# Side-chain changes in a nanobody designed against RelE

The starting design is a nanobody modelled against the addiction module toxin RelE, with its three CDR loops and part of its framework lying across a surface of helices and strands. All structures and effects on binding described here are computed, not measured.

Target sequence: MYEIIISEKLSKKLIKLRKKNILQFNAIFKKAEEIQIDPQRYKNLRYPLNNLKRVHIDSHFVLLYSVDEETKTIILEDFIHHDFAY

Starting nanobody sequence: QVQLQESGGGLVQPGGSLRLSCAASGFTFSEYFMNWVRQAPEKGLEWVSTIFDDGDITYYKDSVKGRFTVSRDNAKNTLYLQMNSLKPEDAAQYYCARGYSIRGAFKYRGQGTQVTVSS

Predicted starting complex, target first:
Amino acid sequence: MYEIIISEKLSKKLIKLRKKNILQFNAIFKKAEEIQIDPQRYKNLRYPLNNLKRVHIDSHFVLLYSVDEETKTIILEDFIHHDFAY
Amino acid sequence: QVQLQESGGGLVQPGGSLRLSCAASGFTFSEYFMNWVRQAPEKGLEWVSTIFDDGDITYYKDSVKGRFTVSRDNAKNTLYLQMNSLKPEDAAQYYCARGYSIRGAFKYRGQGTQVTVSS
Repeated sequence: MYEIIISEKLSKKLIKLRKKNILQFNAIFKKAEEIQIDPQRYKNLRYPLNNLKRVHIDSHFVLLYSVDEETKTIILEDFIHHDFAY
Repeated sequence: QVQLQESGGGLVQPGGSLRLSCAASGFTFSEYFMNWVRQAPEKGLEWVSTIFDDGDITYYKDSVKGRFTVSRDNAKNTLYLQMNSLKPEDAAQYYCARGYSIRGAFKYRGQGTQVTVSS
């Protein structure tokens, strides 16, 4: 099972999100648990960001993450509106 | 300027305990997630634990779960790591850290404190 690291950018968003939308906050961590089991399940972004993967949290927002296979770690990178995820 | 200063390391026998502290200054400590990371000789940095800004949520590396406890006192700008049931593989320089970059580096960390586990 892969370990999770949370980027500082995402951590600042999570601080705000916990107060403003607890359902999205909880959904991120539920999805992170799924990613821990199968990190390669979701599609990569296009070049040059093709080392990032995206997964929908809900109909409008995506979680961006990367996978470090050498350390068996997923890095939760950002949470953004899907219109800005390429 | 962000400053982090770790303390509390030392020599302990297998199965022993240590409590690490990290004094923070130069930023609003209570507004940031904080991390413990460690580095053994000739190895890269290894993430150990994360604690959320208010201390309610904690994460741990699988190999330390149930043995290590991260905590914080935001009134004192201090981060803690209680390490119980220490194993030789836990021996490392321990750093408190803020920030994680795309390349896996923790942008701000202190000088570290050495934990040595030997019989």

Residues are numbered sequentially along each chain, not by an antibody scheme. In CDR1, Tyr32 and Phe33 lie against the target helix that runs through Glu8 and Arg18. In CDR2, Phe52, Ile57 and Tyr59 cover a hydrophobic patch made by the target's Ile6, Phe25 and Phe29, while Asp53 and Asp54 pair with its Arg18. In CDR3, Arg98 forms a salt bridge with target Glu8, and Tyr100 rests on target Ile5 and Ile75. Framework residues Trp47, Lys61 and Asp62 meet the target strand around Glu3.

## Valine in place of Phe33

The bottom line on valine in place of Phe33 is that predicted binding is essentially unaffected. The phenyl ring reaches target Ile6, Ser11, Leu14 and Ile15, whereas valine keeps only Ser11 and Ile15. The binder's Phe52 picks up Leu14, which may offset the loss. The starting design remains the running best.

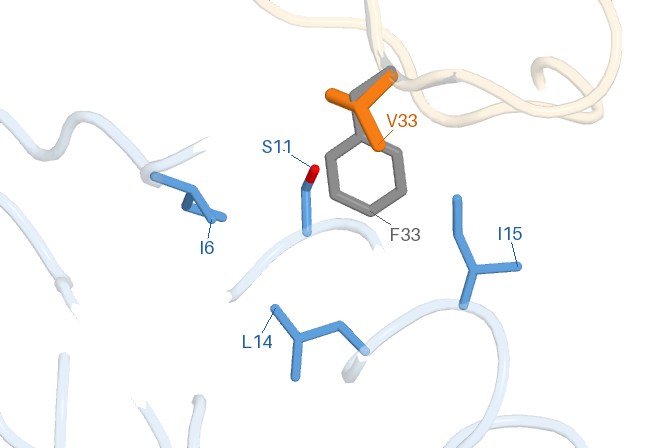
Valine in place of Phe33 beside target Ile6, Ser11, Leu14 and Ile15, with the old side chain gray, the new one orange and target residues blue. Dashes in these pictures mark polar contacts in a single prediction; the description keeps to bonds found in a majority of the models.

## Proline in place of Asp56, lysine in place of Arg98

The binder is altered by proline in place of Asp56 and lysine in place of Arg98, and its predicted grip is greatly loosened. Beforehand, Asp56 only grazes target Arg18, while Arg98 pairs with target Glu8. The variant has no reliable modelled position on the target. Proline may strain CDR2, or lysine may substitute poorly for arginine, but the effects cannot be separated. Neither change is kept.

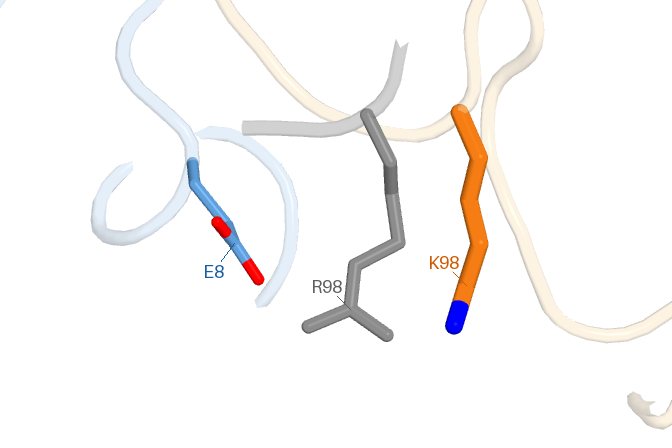
Lysine in place of Arg98, with target Glu8.

## Tryptophan in place of Phe33, phenylalanine in place of Tyr59

The variant with tryptophan in place of Phe33 and phenylalanine in place of Tyr59 shows poorer predicted binding. One change enlarges the ring facing the target helix, and the other removes a hydroxyl from the ring lying on target Phe29. Crowding at the helix is plausible, but the modelled complex is too uncertain to show it, and the pair is set aside.

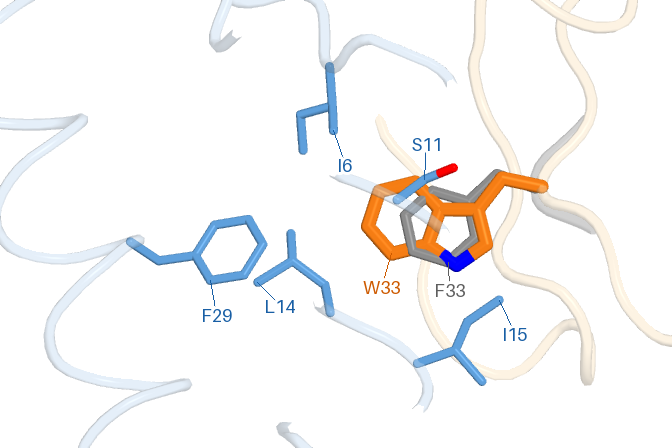
Tryptophan in place of Phe33, with target Ile6, Ser11, Leu14, Ile15 and Phe29.

## Alanine in place of Asp56, serine in place of Arg98

In short, alanine in place of Asp56 with serine in place of Arg98 is expected to bind far worse. Alanine removes a charge near target Arg18, and serine has neither the charge nor the reach to reproduce the salt bridge with target Glu8. No dependable arrangement emerges to show the new contacts, and the running best stands.

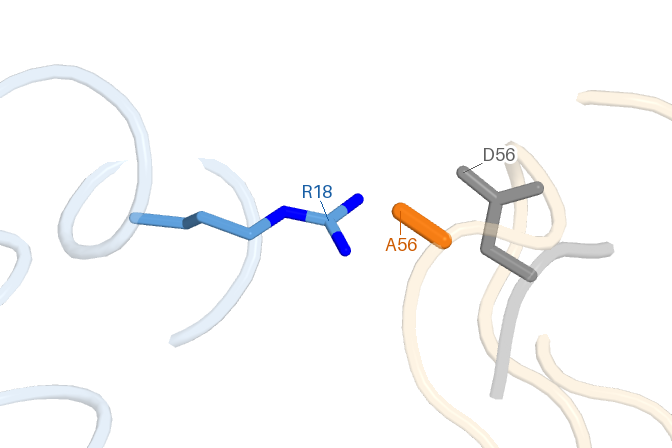
Alanine in place of Asp56, with target Arg18.

## Tyrosine in place of Phe52, lysine in place of Tyr100

Tyrosine in place of Phe52 and lysine in place of Tyr100 leave the nanobody a much weaker binder in prediction. Phe52 sits among target Ile6, Phe25 and Phe29, and Tyr100 covers target Ile5 and Ile75. Both changes bring polar groups to hydrophobic surfaces, which could be costly, although the variant cannot be placed with confidence. Both are dropped.

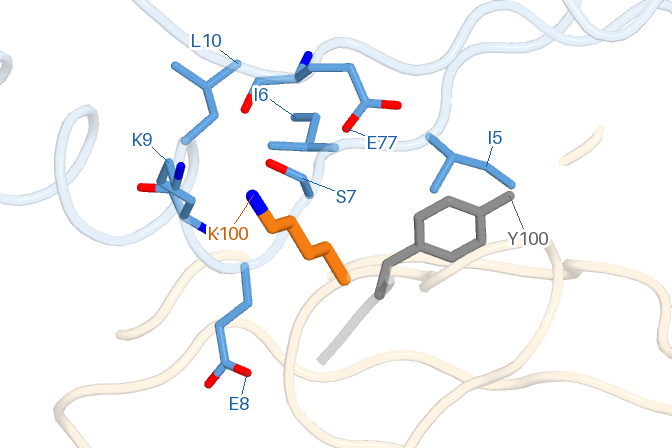
Lysine in place of Tyr100, laid onto the earlier design's pose, with target Ile5 through Leu10 and Glu77.

## Alanine in place of Arg98

The verdict on alanine in place of Arg98 is far poorer predicted binding. A methyl group cannot pair with target Glu8, and the binder no longer settles into a credible position. Because this change stands alone, it points to Arg98 as important and suggests that its loss could account for the earlier paired variants that replace it. Arginine stays.

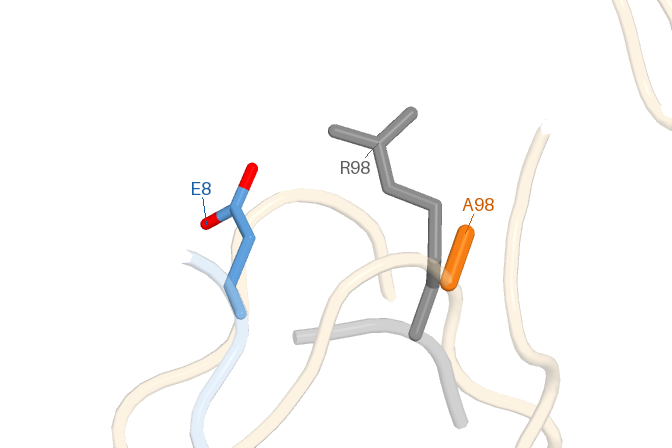
Alanine in place of Arg98, with target Glu8.

## Serine in place of Phe33, tryptophan in place of Ile57

The binder takes serine in place of Phe33 and tryptophan in place of Ile57, and its modelled hold on the target slackens. Serine withdraws a nonpolar surface from target Ile6, Leu14 and Ile15, while tryptophan adds bulk where isoleucine meets target Phe25. Either could be responsible, and the new contacts are unresolved. Neither is retained.

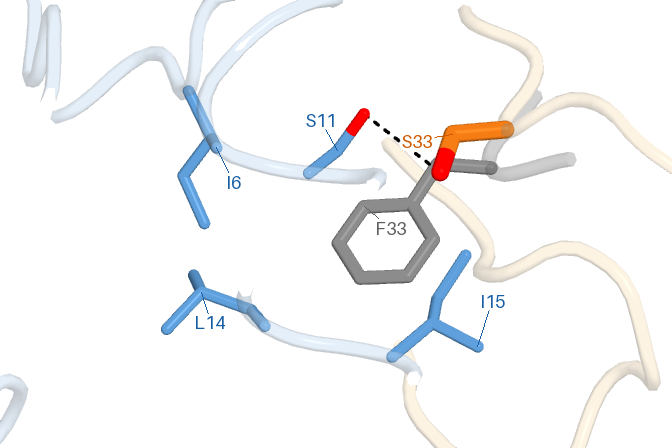
Serine in place of Phe33, with target Ile6, Ser11, Leu14 and Ile15.

## Glutamate in place of Tyr32, asparagine in place of Phe33

The variant carrying glutamate in place of Tyr32 and asparagine in place of Phe33 shows much poorer computed binding. Tyr32 lies along target Glu8 and Lys12, so glutamate may be repelled by Glu8, while asparagine may be too polar for the mostly hydrophobic site of Phe33. Without a trustworthy structure these remain inferences. The starting design is still the running best.

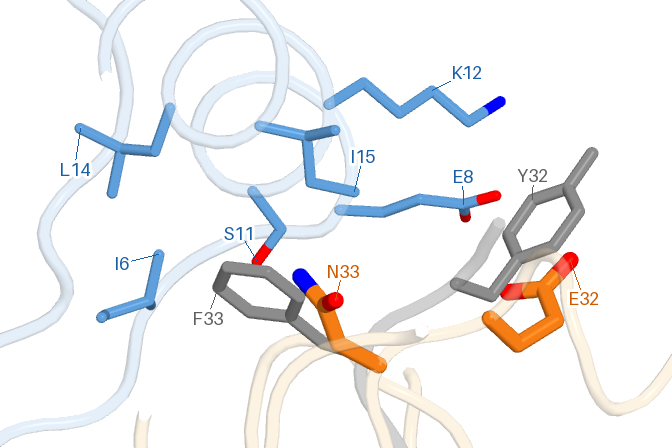
Glutamate in place of Tyr32 and asparagine in place of Phe33, with target Ile6, Glu8, Ser11, Lys12, Leu14 and Ile15.

## Asparagine in place of Asp54

Put briefly, asparagine in place of Asp54 is expected to bind far better. The salt bridge with target Arg18 becomes a hydrogen bond, the binder's Ile57 gains contact with target Phe29, and its Tyr59 reaches target Ile4. With Asp53 and Asp56 close by, the loop may hold more negative charge than one arginine can balance, so a neutral amide could ease repulsion while preserving a polar contact. This variant becomes the running best.

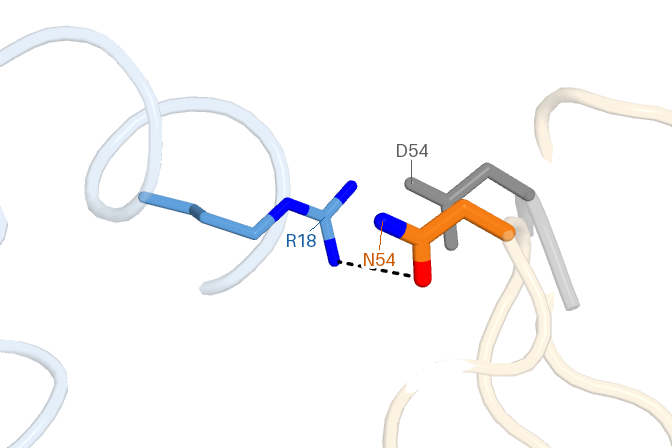
Asparagine in place of Asp54, with target Arg18.

## Tryptophan in place of Tyr59, aspartate in place of Ile102

Tryptophan in place of Tyr59 and aspartate in place of Ile102 leave the nanobody a stronger predicted binder. Tryptophan touches target Ile4, Ile6 and Phe29, as tyrosine does in the running best, but its larger ring may cover them more fully. Ile102 has no stable partner, and aspartate only brushes target Glu77. A close approach of like charges, binder Asp62 and target Glu3, also disappears. Neither change can be credited alone, and both are carried forward.

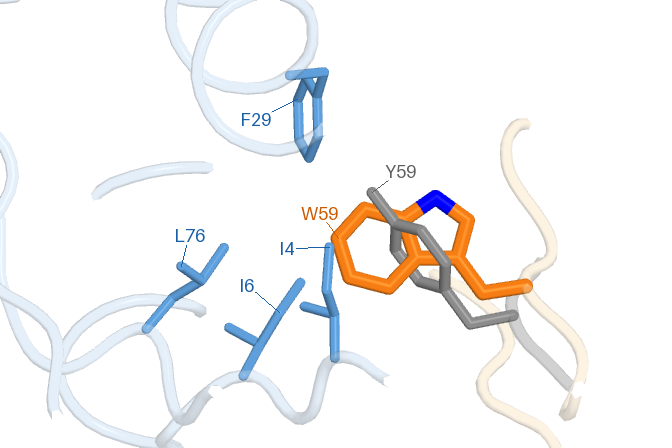
Tryptophan in place of Tyr59, with target Ile4, Ile6, Phe29 and Leu76.

## Proline in place of Phe33

The bottom line on proline in place of Phe33 is much poorer predicted binding. Proline retains target Ser11 but gives up Ile6, Leu14 and Ile15. The binder's Phe52 trades target Ile6 for Leu14, Trp59 leaves target Ile4, and Lys61 no longer rests against target Glu3. Such scattered losses suggest that proline's constrained backbone disturbs how the binder sits. It is not adopted.

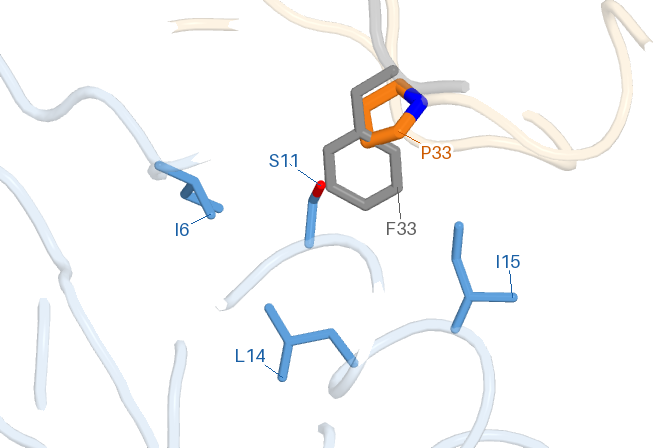
Proline in place of Phe33, with target Ile6, Ser11, Leu14 and Ile15.

## Leucine in place of Ile57

The binder is altered by leucine in place of Ile57, and its computed grip is loosened. Isoleucine lies against target Phe25, which leucine scarcely reaches. The binder's Phe52 loses target Ile6, and Asn54 loses its hydrogen bond to target Arg18. Trp59 exchanges packing on target Ile4 for a hydrogen bond to its backbone, and Phe106 gains target Ile5. Isoleucine's branching appears to fit better, and it stays.

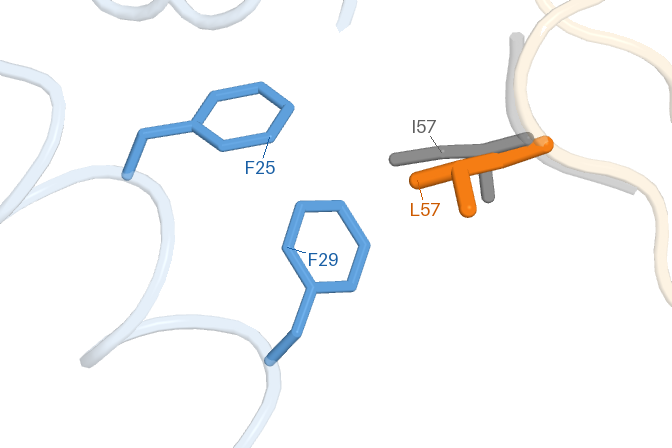
Leucine in place of Ile57, with target Phe25 and Phe29.

## Threonine in place of Asn54

The variant with threonine in place of Asn54 shows about the same predicted binding. Threonine also hydrogen-bonds to target Arg18, consistent with a neutral polar group being sufficient here. The binder's Trp59 gains a hydrogen bond to the target Ile4 backbone, while Phe52 loses target Ile6 and Asp53 loses its salt bridge to Arg18. The running best keeps asparagine.

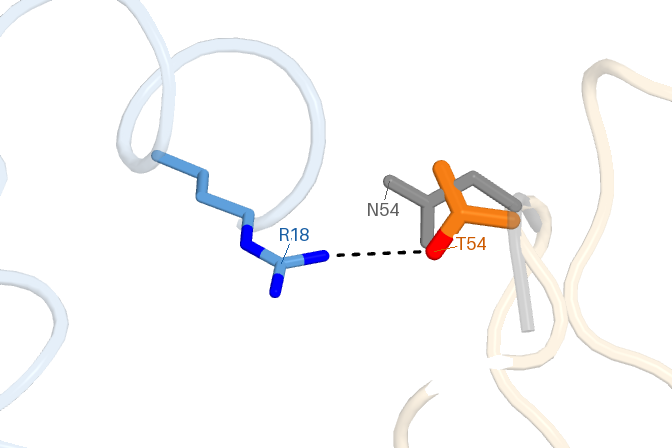
Threonine in place of Asn54, with target Arg18.

## Valine in place of Phe33, alongside Asn54, Trp59 and Asp102

In short, valine in place of Phe33 is now expected to bind better. Of phenylalanine's partners it keeps only target Ser11, but the binder's Phe52 takes over target Leu14, and Trp59 hydrogen-bonds to the target Ile4 backbone while leaving Phe29. The same change is neutral in the starting design, so its value seems to depend on the intervening changes, perhaps because a smaller side chain lets the altered CDR2 settle differently. Valine joins the running best.

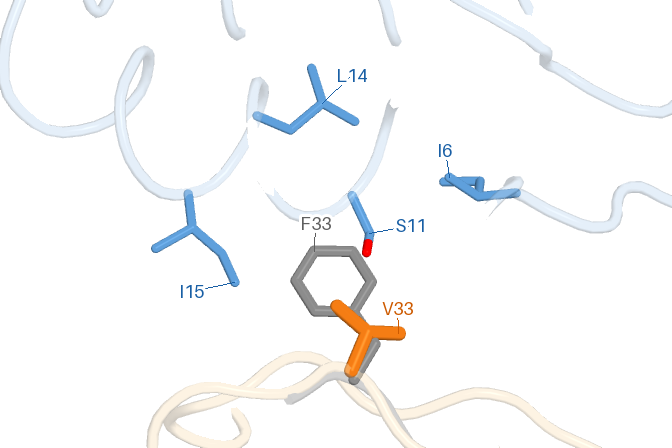
Valine in place of Phe33, with target Ile6, Ser11, Leu14 and Ile15.

## Tryptophan in place of Tyr100

Tryptophan in place of Tyr100 leaves the nanobody a roughly equal binder in prediction. Either ring covers target Ile5, Ser7 and Ile75, and the main-chain hydrogen bond with target Glu8 persists. The larger ring finds no new partner, and tyrosine is retained.

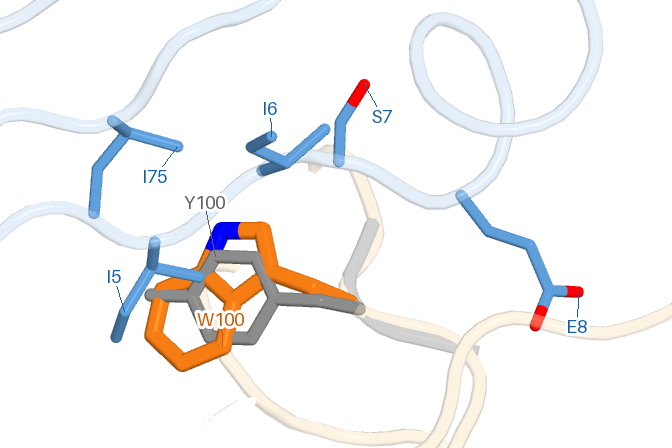
Tryptophan in place of Tyr100, with target Ile5, Ile6, Ser7, Glu8 and Ile75.

## Lysine in place of Arg98, phenylalanine in place of Tyr100

The verdict on lysine in place of Arg98 with phenylalanine in place of Tyr100 is far poorer modelled binding. The direct contacts do not explain it, since lysine still pairs with target Glu8 and phenylalanine keeps tyrosine's partners. Nearby, however, the binder's Tyr32 and Gly99 lose Glu8, and Trp59 loses its packing on target Ile4. Arginine may hold Glu8 where its neighbours can reach it, though phenylalanine could share the blame. Neither change is kept.

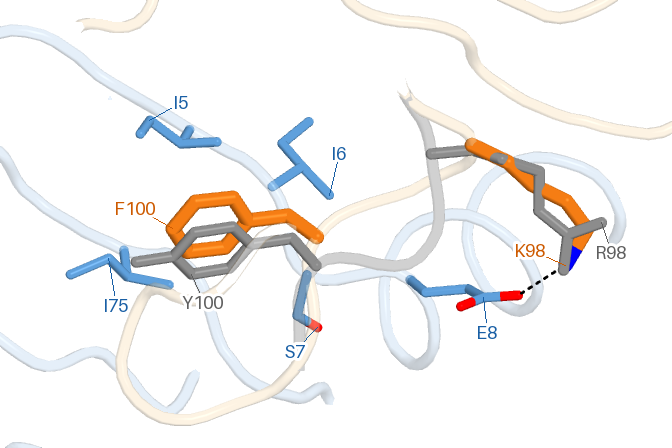
Lysine in place of Arg98 and phenylalanine in place of Tyr100, with target Ile5, Ile6, Ser7, Glu8 and Ile75.

## Tryptophan in place of Tyr32

The binder takes tryptophan in place of Tyr32, and its predicted hold weakens. The new ring still lies on target Glu8 and Lys12, while the binder's Val33 gains target Ile15 and Phe106 gains target Ile5. However, Gly99 loses its backbone hydrogen bond to Glu8 and Tyr100 loses target Ser7, suggesting that the added bulk displaces CDR3. Tyrosine stays.

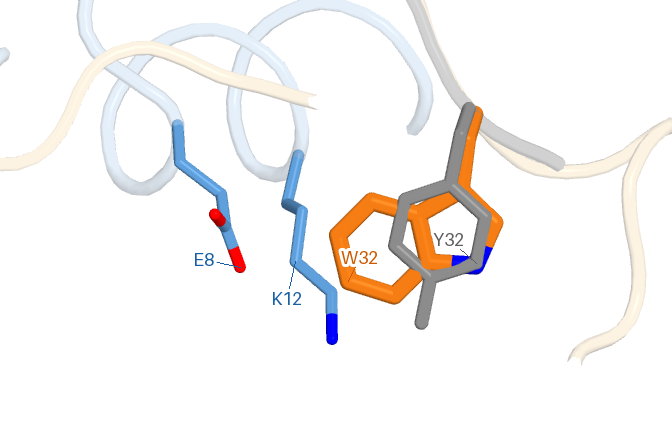
Tryptophan in place of Tyr32, with target Glu8 and Lys12.

## The overall best design and what the target favors

The overall best design has valine in place of Phe33, asparagine in place of Asp54, tryptophan in place of Tyr59 and aspartate in place of Ile102. It is predicted to bind far better than the starting design, with a confidently modelled interface.

Final nanobody sequence: QVQLQESGGGLVQPGGSLRLSCAASGFTFSEYVMNWVRQAPEKGLEWVSTIFDNGDITWYKDSVKGRFTVSRDNAKNTLYLQMNSLKPEDAAQYYCARGYSDRGAFKYRGQGTQVTVSS

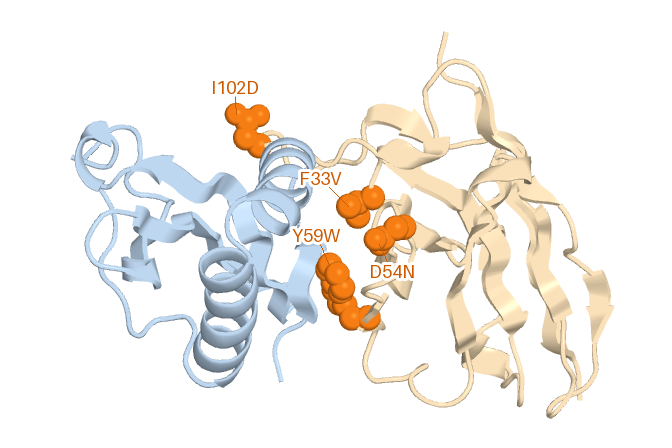
The whole final complex, with the target pale blue, the binder pale orange and side chains that differ from the start as orange spheres.

The predictions favor a binder that surrounds target Glu8 with Arg98, Tyr32 and the CDR3 backbone, and that covers target Ile5 and Ile75 with tyrosine or tryptophan at position 100. Over the target's hydrophobic patch they favor Phe52, Ile57 and Trp59, although the benefit of Trp59 is seen only together with Asp102. Opposite target Arg18, they prefer neutral asparagine or threonine at position 54 to another acid. At position 33, compact, nonpolar valine matches or surpasses phenylalanine, depending on the rest of the binder.

The predictions disfavor every variant that replaces Arg98, as well as proline at 33, leucine at 57 and tryptophan at 32. More polar replacements for the aromatic residues at 32, 33, 52 and 100 also look best avoided, though that evidence comes only from paired changes.